# A nanobody against flavin reductase

## The starting interface

The target was flavin reductase, possibly a single domain of it.

Target sequence: MTTHGPVLPMWSCGGCGGPWPCATRRHELRAEFAGTPVSLALYMGSYLVWAAEDLTWVPAGLLHRRFLGWVR

Starting nanobody: QVQLQESGGGLVQAGDSLRLSCTTSGSSFRRLDMGWFRQAPGEEREFGASIDIIGRTDYADSVKGRFTISRDNAKNTVYLQMNSLKAEDTAVYYCAASIGISSSDESYYSYWGQGTQVTVSS

A model of the two together, with the target as the first chain:
């Protein structure tokens, strides 16, 4: 079974190879956190902080959109 | 790289309590979604409990109400408090970890401990 977790330190998706969180993982996370969007924001915000330490060449605004821009 | 080490297993009587610990080394514990799985002799490994990086928990129906998973980020440790133990809880208990995924499905966990034996005599 292919999982859609991040592969550090590049933060690519282990399942699809694109940037994590990929579309599949975003869908899974929305379902897991259904009805609790603040919790999802806290979960993803924690990973944003840690990803910024690895992806120092990526502008902060782009990382913010990548990790949090899809959270509703 | 993450290394996991379980401790606290042993032989107890039915009705007793036991607390398992799993200590991490290597990368930051705070990034890890953690789980406990168990495997009885001759059986497939099964989910026990999980706790994610923000403290949300899940439990298998067979242990709900008796087992409690918790984490201490300052000590890089996850715990499994097992109360009202039964003979059917006899198993090797494994600590598992993943990044960015919390699940009852063992295939989502990338890091595993060697296991600790829990034996409950009736």
């Amino acid at each position: 079974m292919t999982t859609h977790g991040p592969v550090l330190p590049m933060w690519s998706c282990g399942g699809c190879g694109g940037p994590w969180p990929c579309a599949t993982r975003r869908h899974e996370l929305r379902a897991e956190f259904a009805g609790t969007p603040v919790s999802l924001a806290l979960y993803m915000g924690s990973y944003l902080v840690w990803a910024a330490e690895d992806l120092t060449w990526v502008p902060a605004g782009l990382l913010h959109r990548r990790f949090l821009g899809w959270v509703r | 790289q993450v290394q996991l080490q379980e401790s606290g297993g042993g032989l107890v009587q039915a009705g007793d309590s036991l607390r398992l610990s799993c200590t991490t080394s290597g990368s930051s514990f705070r990034r890890l979604d953690m789980g406990w799985f168990r495997q009885a002799p001759g059986e497939e490994r099964e989910f026990g409990a999980s706790i994610d990086i923000i403290g949300r928990t899940d439990y298998a129906d067979s242990v709900k109400g008796r087992f409690t998973i918790s984490r201490d980020n300052a000590k890089n440790t996850v715990y499994l408090q097992m109360n009202s133990l039964k003979a059917e809880d006899t198993a090797v208990y494994y600590c598992a970890a993943s990044i960015g995924i919390s699940s009852s499905d063992e295939s989502y966990y990338s890091y595993w401990g060697q296991g600790t034996q829990v034996t409950v005599s009736s």

Residues are numbered sequentially along each chain, without an antibody scheme. All structures and binding effects here were computed, and none was measured in a laboratory.

The nanobody sat against a target helix bearing Y43, Y47 and W50. In CDR1, R31 formed salt bridges with target E53 and D54, and D33 hydrogen-bonded to target Y43. CDR2 laid I53 and I54 along that helix, while CDR3 reached target R25 and the N-terminal loop.

## The loops around the target's aromatic helix

The first design was I99T+Y108F. In CDR3, I99 had rested against target P6 and Y47, and Y108 against target M1 and T3. Predicted binding was far weaker than at the start, and no reliable pose emerged. A smaller, polar threonine may have suited the ring surfaces poorly, though the lost tyrosine hydroxyl could also have mattered.

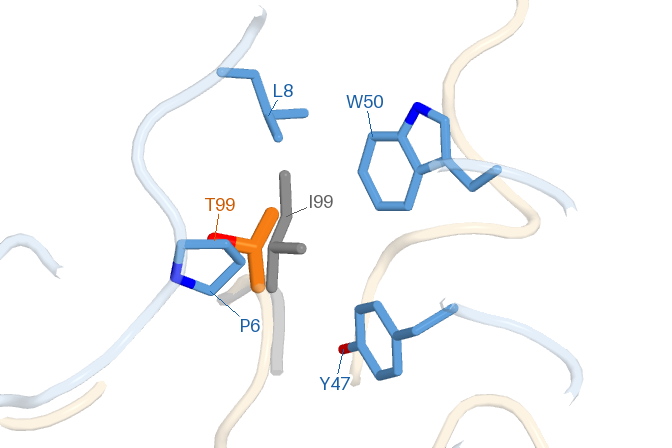
I99T near target P6, Y47 and W50, with the old side chain gray, the new one orange and target residues blue. The close-ups each come from a single predicted structure, whose polar contacts are dashed; a bond that most other predictions lack is treated as absent in the text.

R31W+D33V+D52F replaced the salt-bridging arginine, the aspartate bonded to target Y43, and a CDR2 aspartate that grazed target F33 and Y43. It came out far behind in the prediction, with its placement uncertain. Valine cannot hydrogen-bond through its side chain, one plausible cost among several.

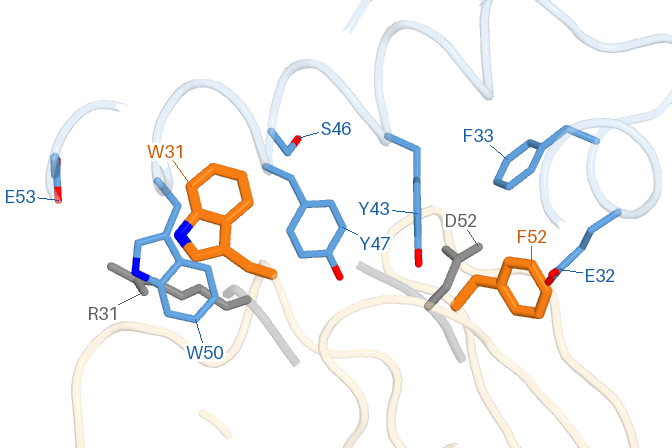
R31W and D52F near target F33, Y43, W50 and E53.

D33S+S102A shortened the binder's partner for target Y43 and altered a CDR3 serine that brushed target R25, E32 and Y43. It scored far below the start, without a dependable pose. Serine may have been too short to reach the tyrosine.

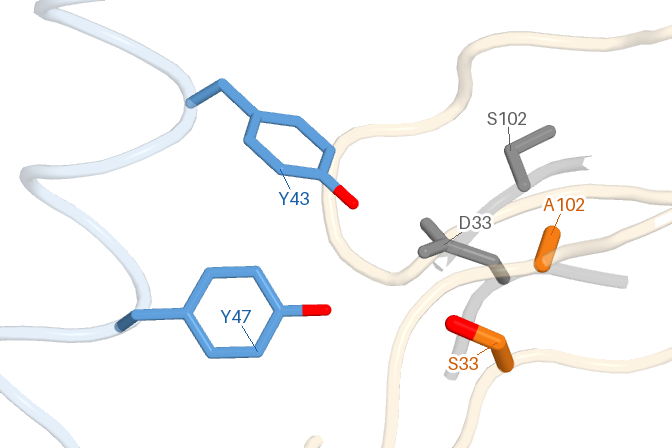
D33S and S102A beside target Y43 and Y47.

R30E+S102T+S107Y changed an arginine lying against target W50 and serines lightly touching the target, S102 near E32 and S107 near M1 and T3. Predicted affinity was lower. Binder E30 still met the tryptophan, T102 stayed marginal, and Y107 leaned on target M1. The new negative charge may have been unwelcome near target E53.

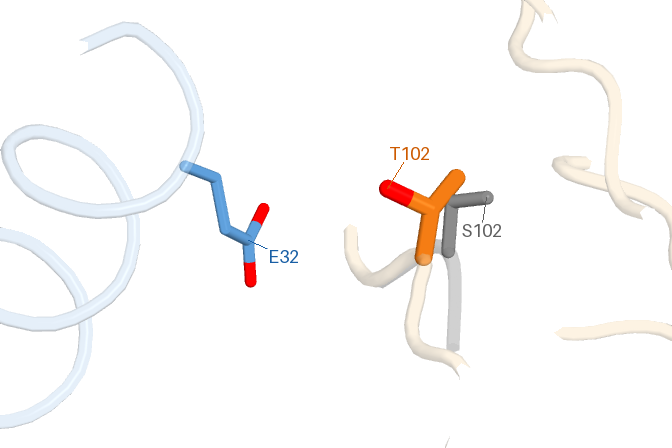
S102T beside target E32.

R30F+D52V+I101E revisited binder R30, against target W50, and the lightly engaged D52. It also replaced I101, which touched target G5 and R25 and bonded through its backbone to target Y43. The design came out behind in the prediction. Its pose was too uncertain to show whether glutamate paired with target R25.

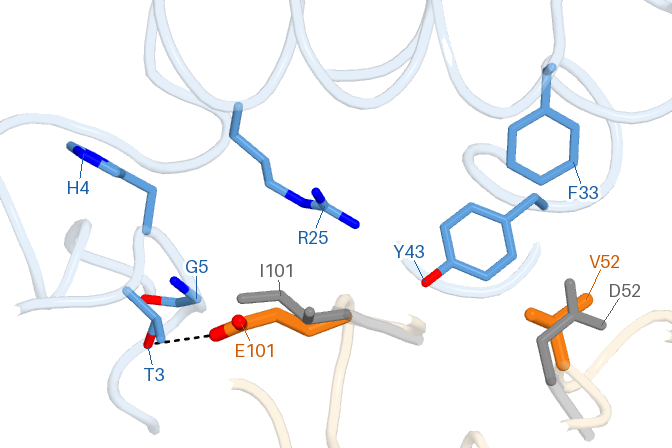
I101E and D52V near target G5, R25, F33 and Y43.

D52R+I99L+S102Y enlarged the binder's peripheral D52 and S102 and reshaped I99, the contact with target P6 and Y47. Predicted binding fell far below the start's, and the model could not place the nanobody reliably. Crowding near target Y43 was one possible cause.

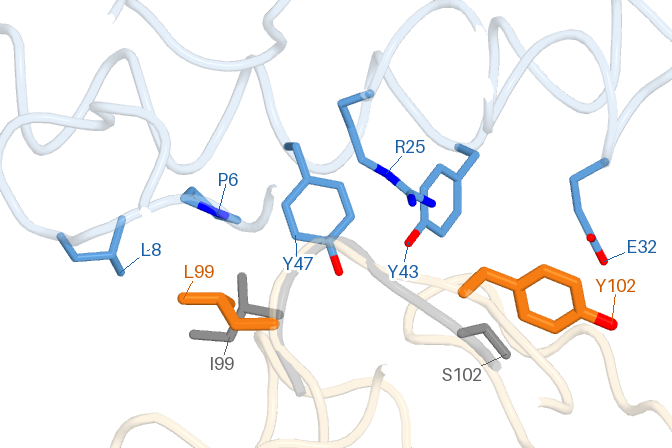
I99L and S102Y near target P6, R25, Y43 and Y47.

## CDR2 and the CDR3 backbone

D52S+R56L altered CDR2 where D52 grazed the target and R56 lay against target F33. It scored below the start. Leucine kept the phenylalanine contact and serine only skimmed target Y43, but binder I53 lost target W50, suggesting a shift in the loop.

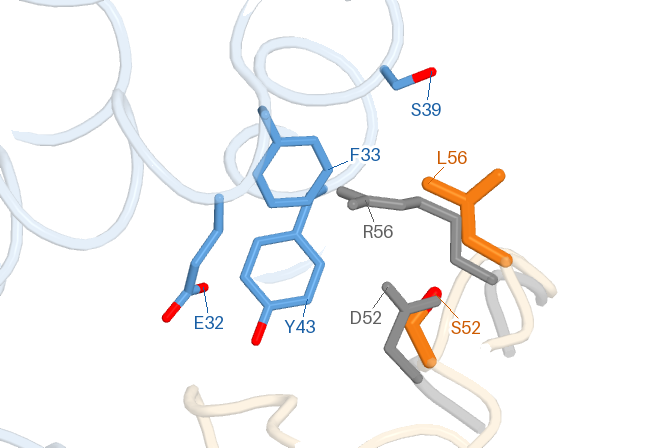
R56L and D52S near target E32, F33 and Y43.

G100K+Y108M replaced the glycine whose backbone hydrogen-bonded to target R25, Y43 and Y47, and the tyrosine against target M1 and T3. Predicted affinity was much lower, with no trustworthy pose. So close an approach probably left little room for lysine.

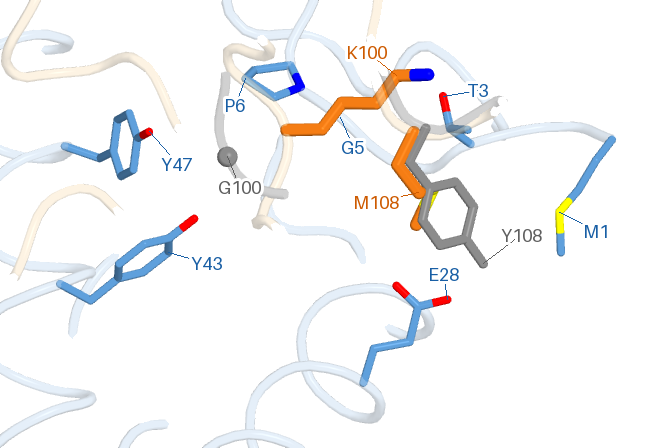
G100K and Y108M, laid onto the earlier design's pose, near target M1, T3, Y43 and Y47.

## CDR1 and the approach to Y47

L32G+I101L removed a CDR1 side chain with no steady target contact and reshaped the one against target G5 and R25. This design came out ahead in the prediction and became the best design so far. L101 added target T3 but lost the backbone bond to target Y43. G32 only skimmed the target, yet binder D33 gained hydrogen bonds to target Y47 and F29 reached target W50. Binder R31 lost its hold on both rings, and I53 left the tryptophan. Glycine may have let CDR1 settle differently, though neither replacement was tested alone.

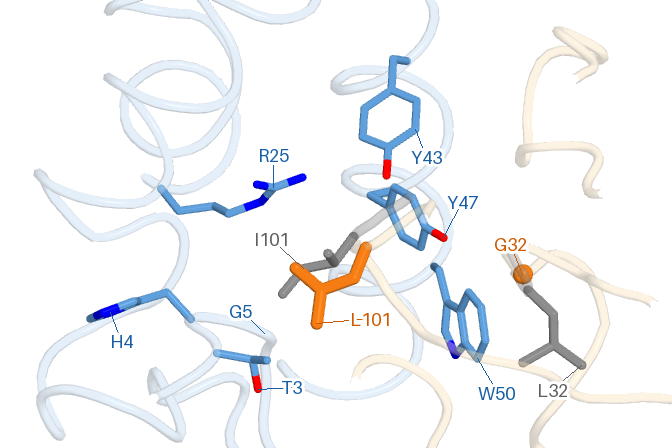
I101L and L32G near target T3, G5, R25, Y47 and W50.

On that background, G32R+I53M+I54L changed the new glycine and the CDR2 isoleucines, which together covered target S39, L42, Y43, S46 and Y47. It scored far below the best design so far and had no credible pose. Arginine may have crowded CDR1, or the helix may have favored isoleucine's branching.

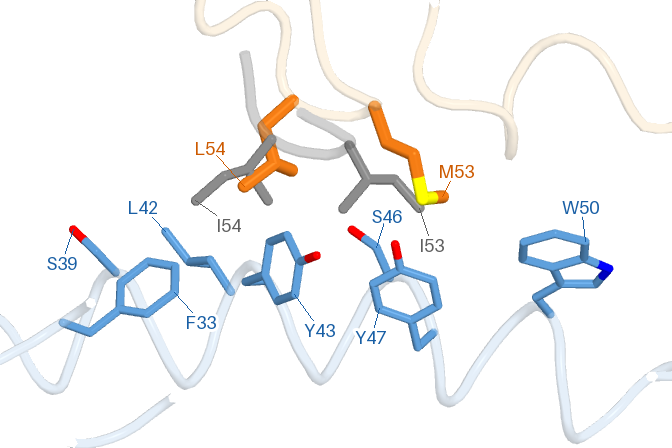
I54L and I53M along target S39, L42, Y43 and Y47.

F29W+D33A enlarged the binder's ring against target W50 and trimmed the aspartate now bonded to target Y43 and Y47. Predicted binding was much weaker, and the pose unresolved. Losing the carboxylate was a likely contributor.

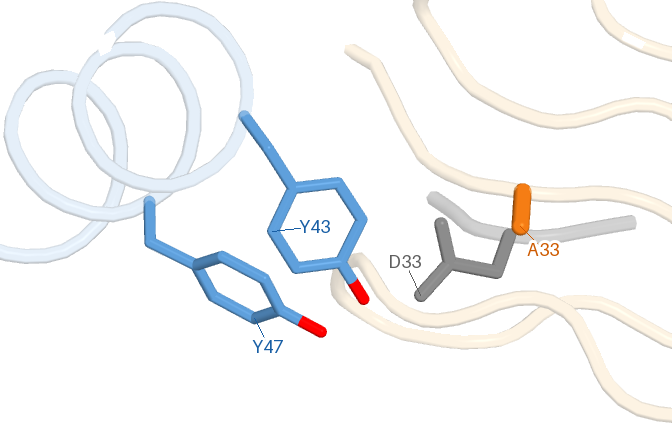
D33A beside target Y43 and Y47.

D33E+S102P lengthened that same aspartate and replaced a serine just touching target Y43. Predicted affinity was higher, making this the best design so far. Binder E33 bonded to target Y47 alone, while P102 settled against target R25 and E32. L101 traded target R25 for H4, and binder D52 and I99 lost target Y43 and W11, respectively. Proline may have stiffened CDR3 while glutamate preserved a polar anchor.

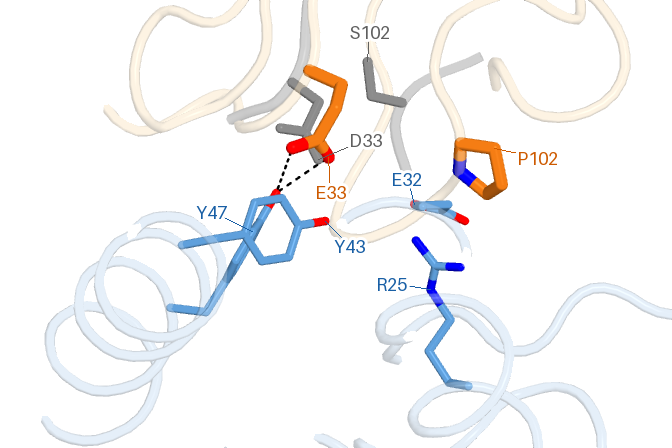
D33E and S102P near target R25, E32, Y43 and Y47.

## The edges of the site and its polar contacts

G32A+E33D+S103R changed the binder's glycine near target Y47 and W50, its glutamate bonded to target Y47, and a CDR3 serine with no steady contact. It came out far behind in the prediction. R103 gained a salt bridge to target E32, but D33 bonded to target Y43 instead of Y47, and A32 made no lasting contact. Binder R31 regained its early ring contacts, while I53, I99 and L101 lost target S46, L8 and T3, respectively. Restoring a side chain at position 32 may have reversed the CDR1 rearrangement.

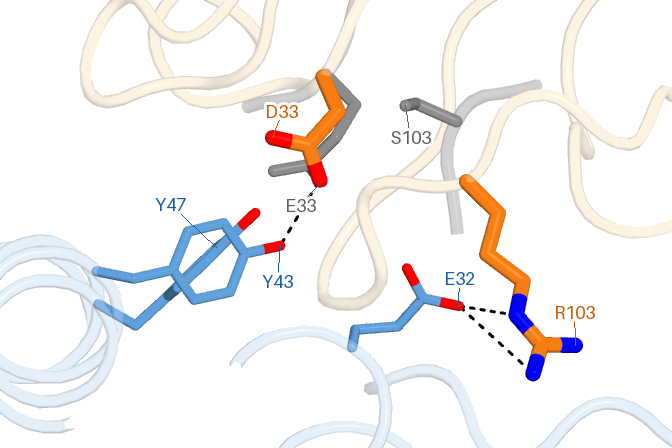
E33D and S103R near target E32, Y43 and Y47.

R30H+I99F replaced an arginine now touching target W50 and salt-bridged to target E53, and an isoleucine nestled among target P6, L8, Y47 and W50. Predicted binding was weaker. H30 lost the bridge, and F99 kept only the proline and tryptophan, suggesting a poorer fit. Binder R31 took over the bridge and E33 reached target Y43, apparently without compensating.

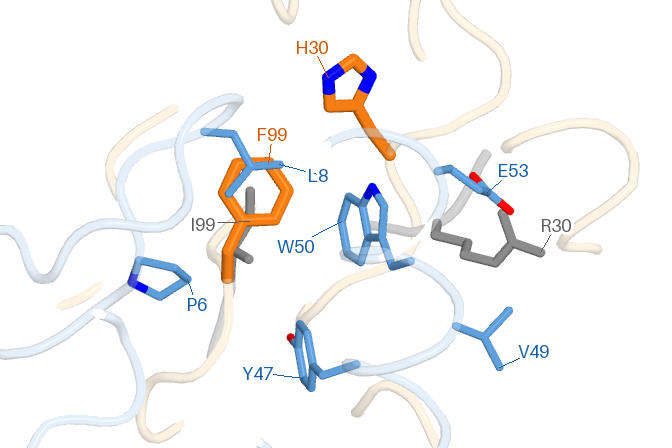
I99F and R30H near target P6, L8, Y47, W50 and E53.

R31Y+M34Y+S104Y put tyrosines at binder R31, which skimmed target W50, and at M34 and S104, neither in steady contact. It scored above the best design so far and took its place. The tyrosines engaged the target no more than their predecessors, although binder E33 gained a hydrogen bond to target Y43. Any benefit was probably indirect, and the contacts did not identify its source.

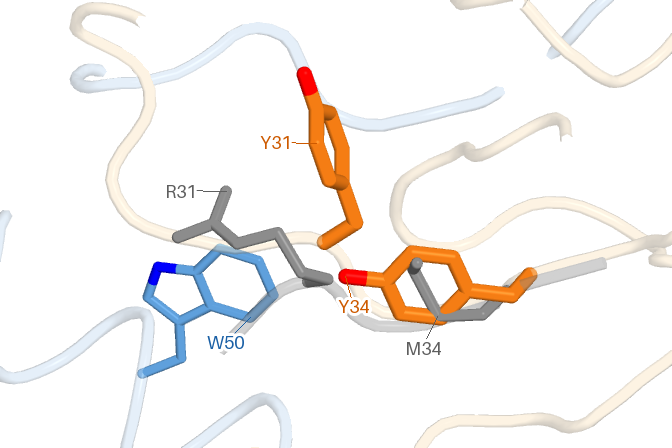
R31Y and M34Y, shown with target W50.

E33L+L101N replaced the glutamate bonded to target Y43 and Y47 and the leucine against target T3, H4 and G5. Predicted affinity was far lower. L33 made no steady contact, and N101 left the N-terminal loop to bond with target R25. Binder G100 lost its bond to target Y47, and P102 lost target E32. A salt bridge from binder R56 to target E32 and a backbone bond from I99 to target Y47 evidently did not offset these losses.

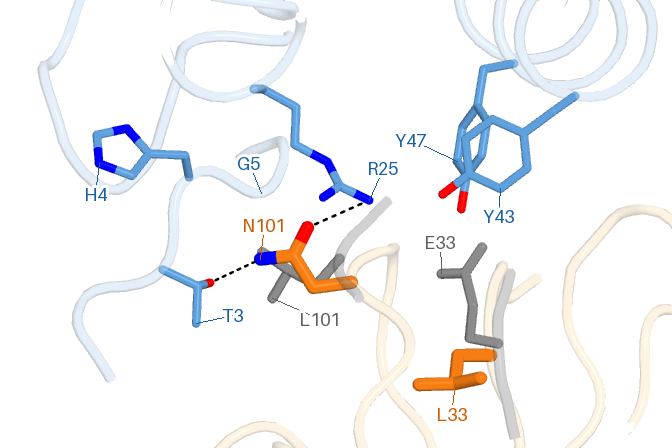
L101N and E33L near target T3, H4, G5, R25, Y43 and Y47.

## What the target wants

The best design overall carried R31Y+L32G+D33E+M34Y+I101L+S102P+S104Y. Its predicted binding was far stronger than the start's, and its interface was modelled with confidence.

Final nanobody: QVQLQESGGGLVQAGDSLRLSCTTSGSSFRYGEYGWFRQAPGEEREFGASIDIIGRTDYADSVKGRFTISRDNAKNTVYLQMNSLKAEDTAVYYCAASIGLPSYDESYYSYWGQGTQVTVSS

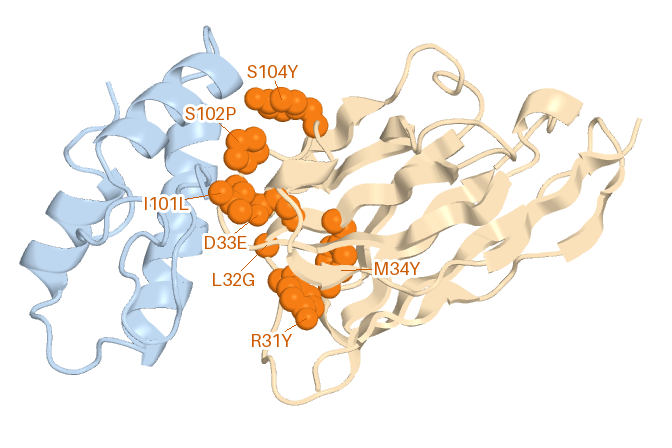
The final complex, with the target pale blue, the binder pale orange and side chains that differ from the start as orange spheres.

Because replacements always came in groups, individual preferences remain inferences. The predictions favored a carboxylate at binder position 33, finally glutamate, bonded to target Y43 and Y47. They favored glycine beside it at 32, and at 100, where the backbone bonded to target R25 and Y47.

Around those bonds, they favored nonpolar side chains: I53 and I54 along the aromatic helix, I99 among target P6, L8, Y47 and W50, L101 on the N-terminal loop, and P102 against target R25 and E32. At the edges, binder R30 paired with target W50 and E53, R56 covered target F33, and Y108 met target T3.

The predictions went against designs that removed the carboxylate at 33, put a side chain on either glycine, replaced R30 or I99, or made position 101 polar. A new salt bridge did not rescue designs that lost central contacts.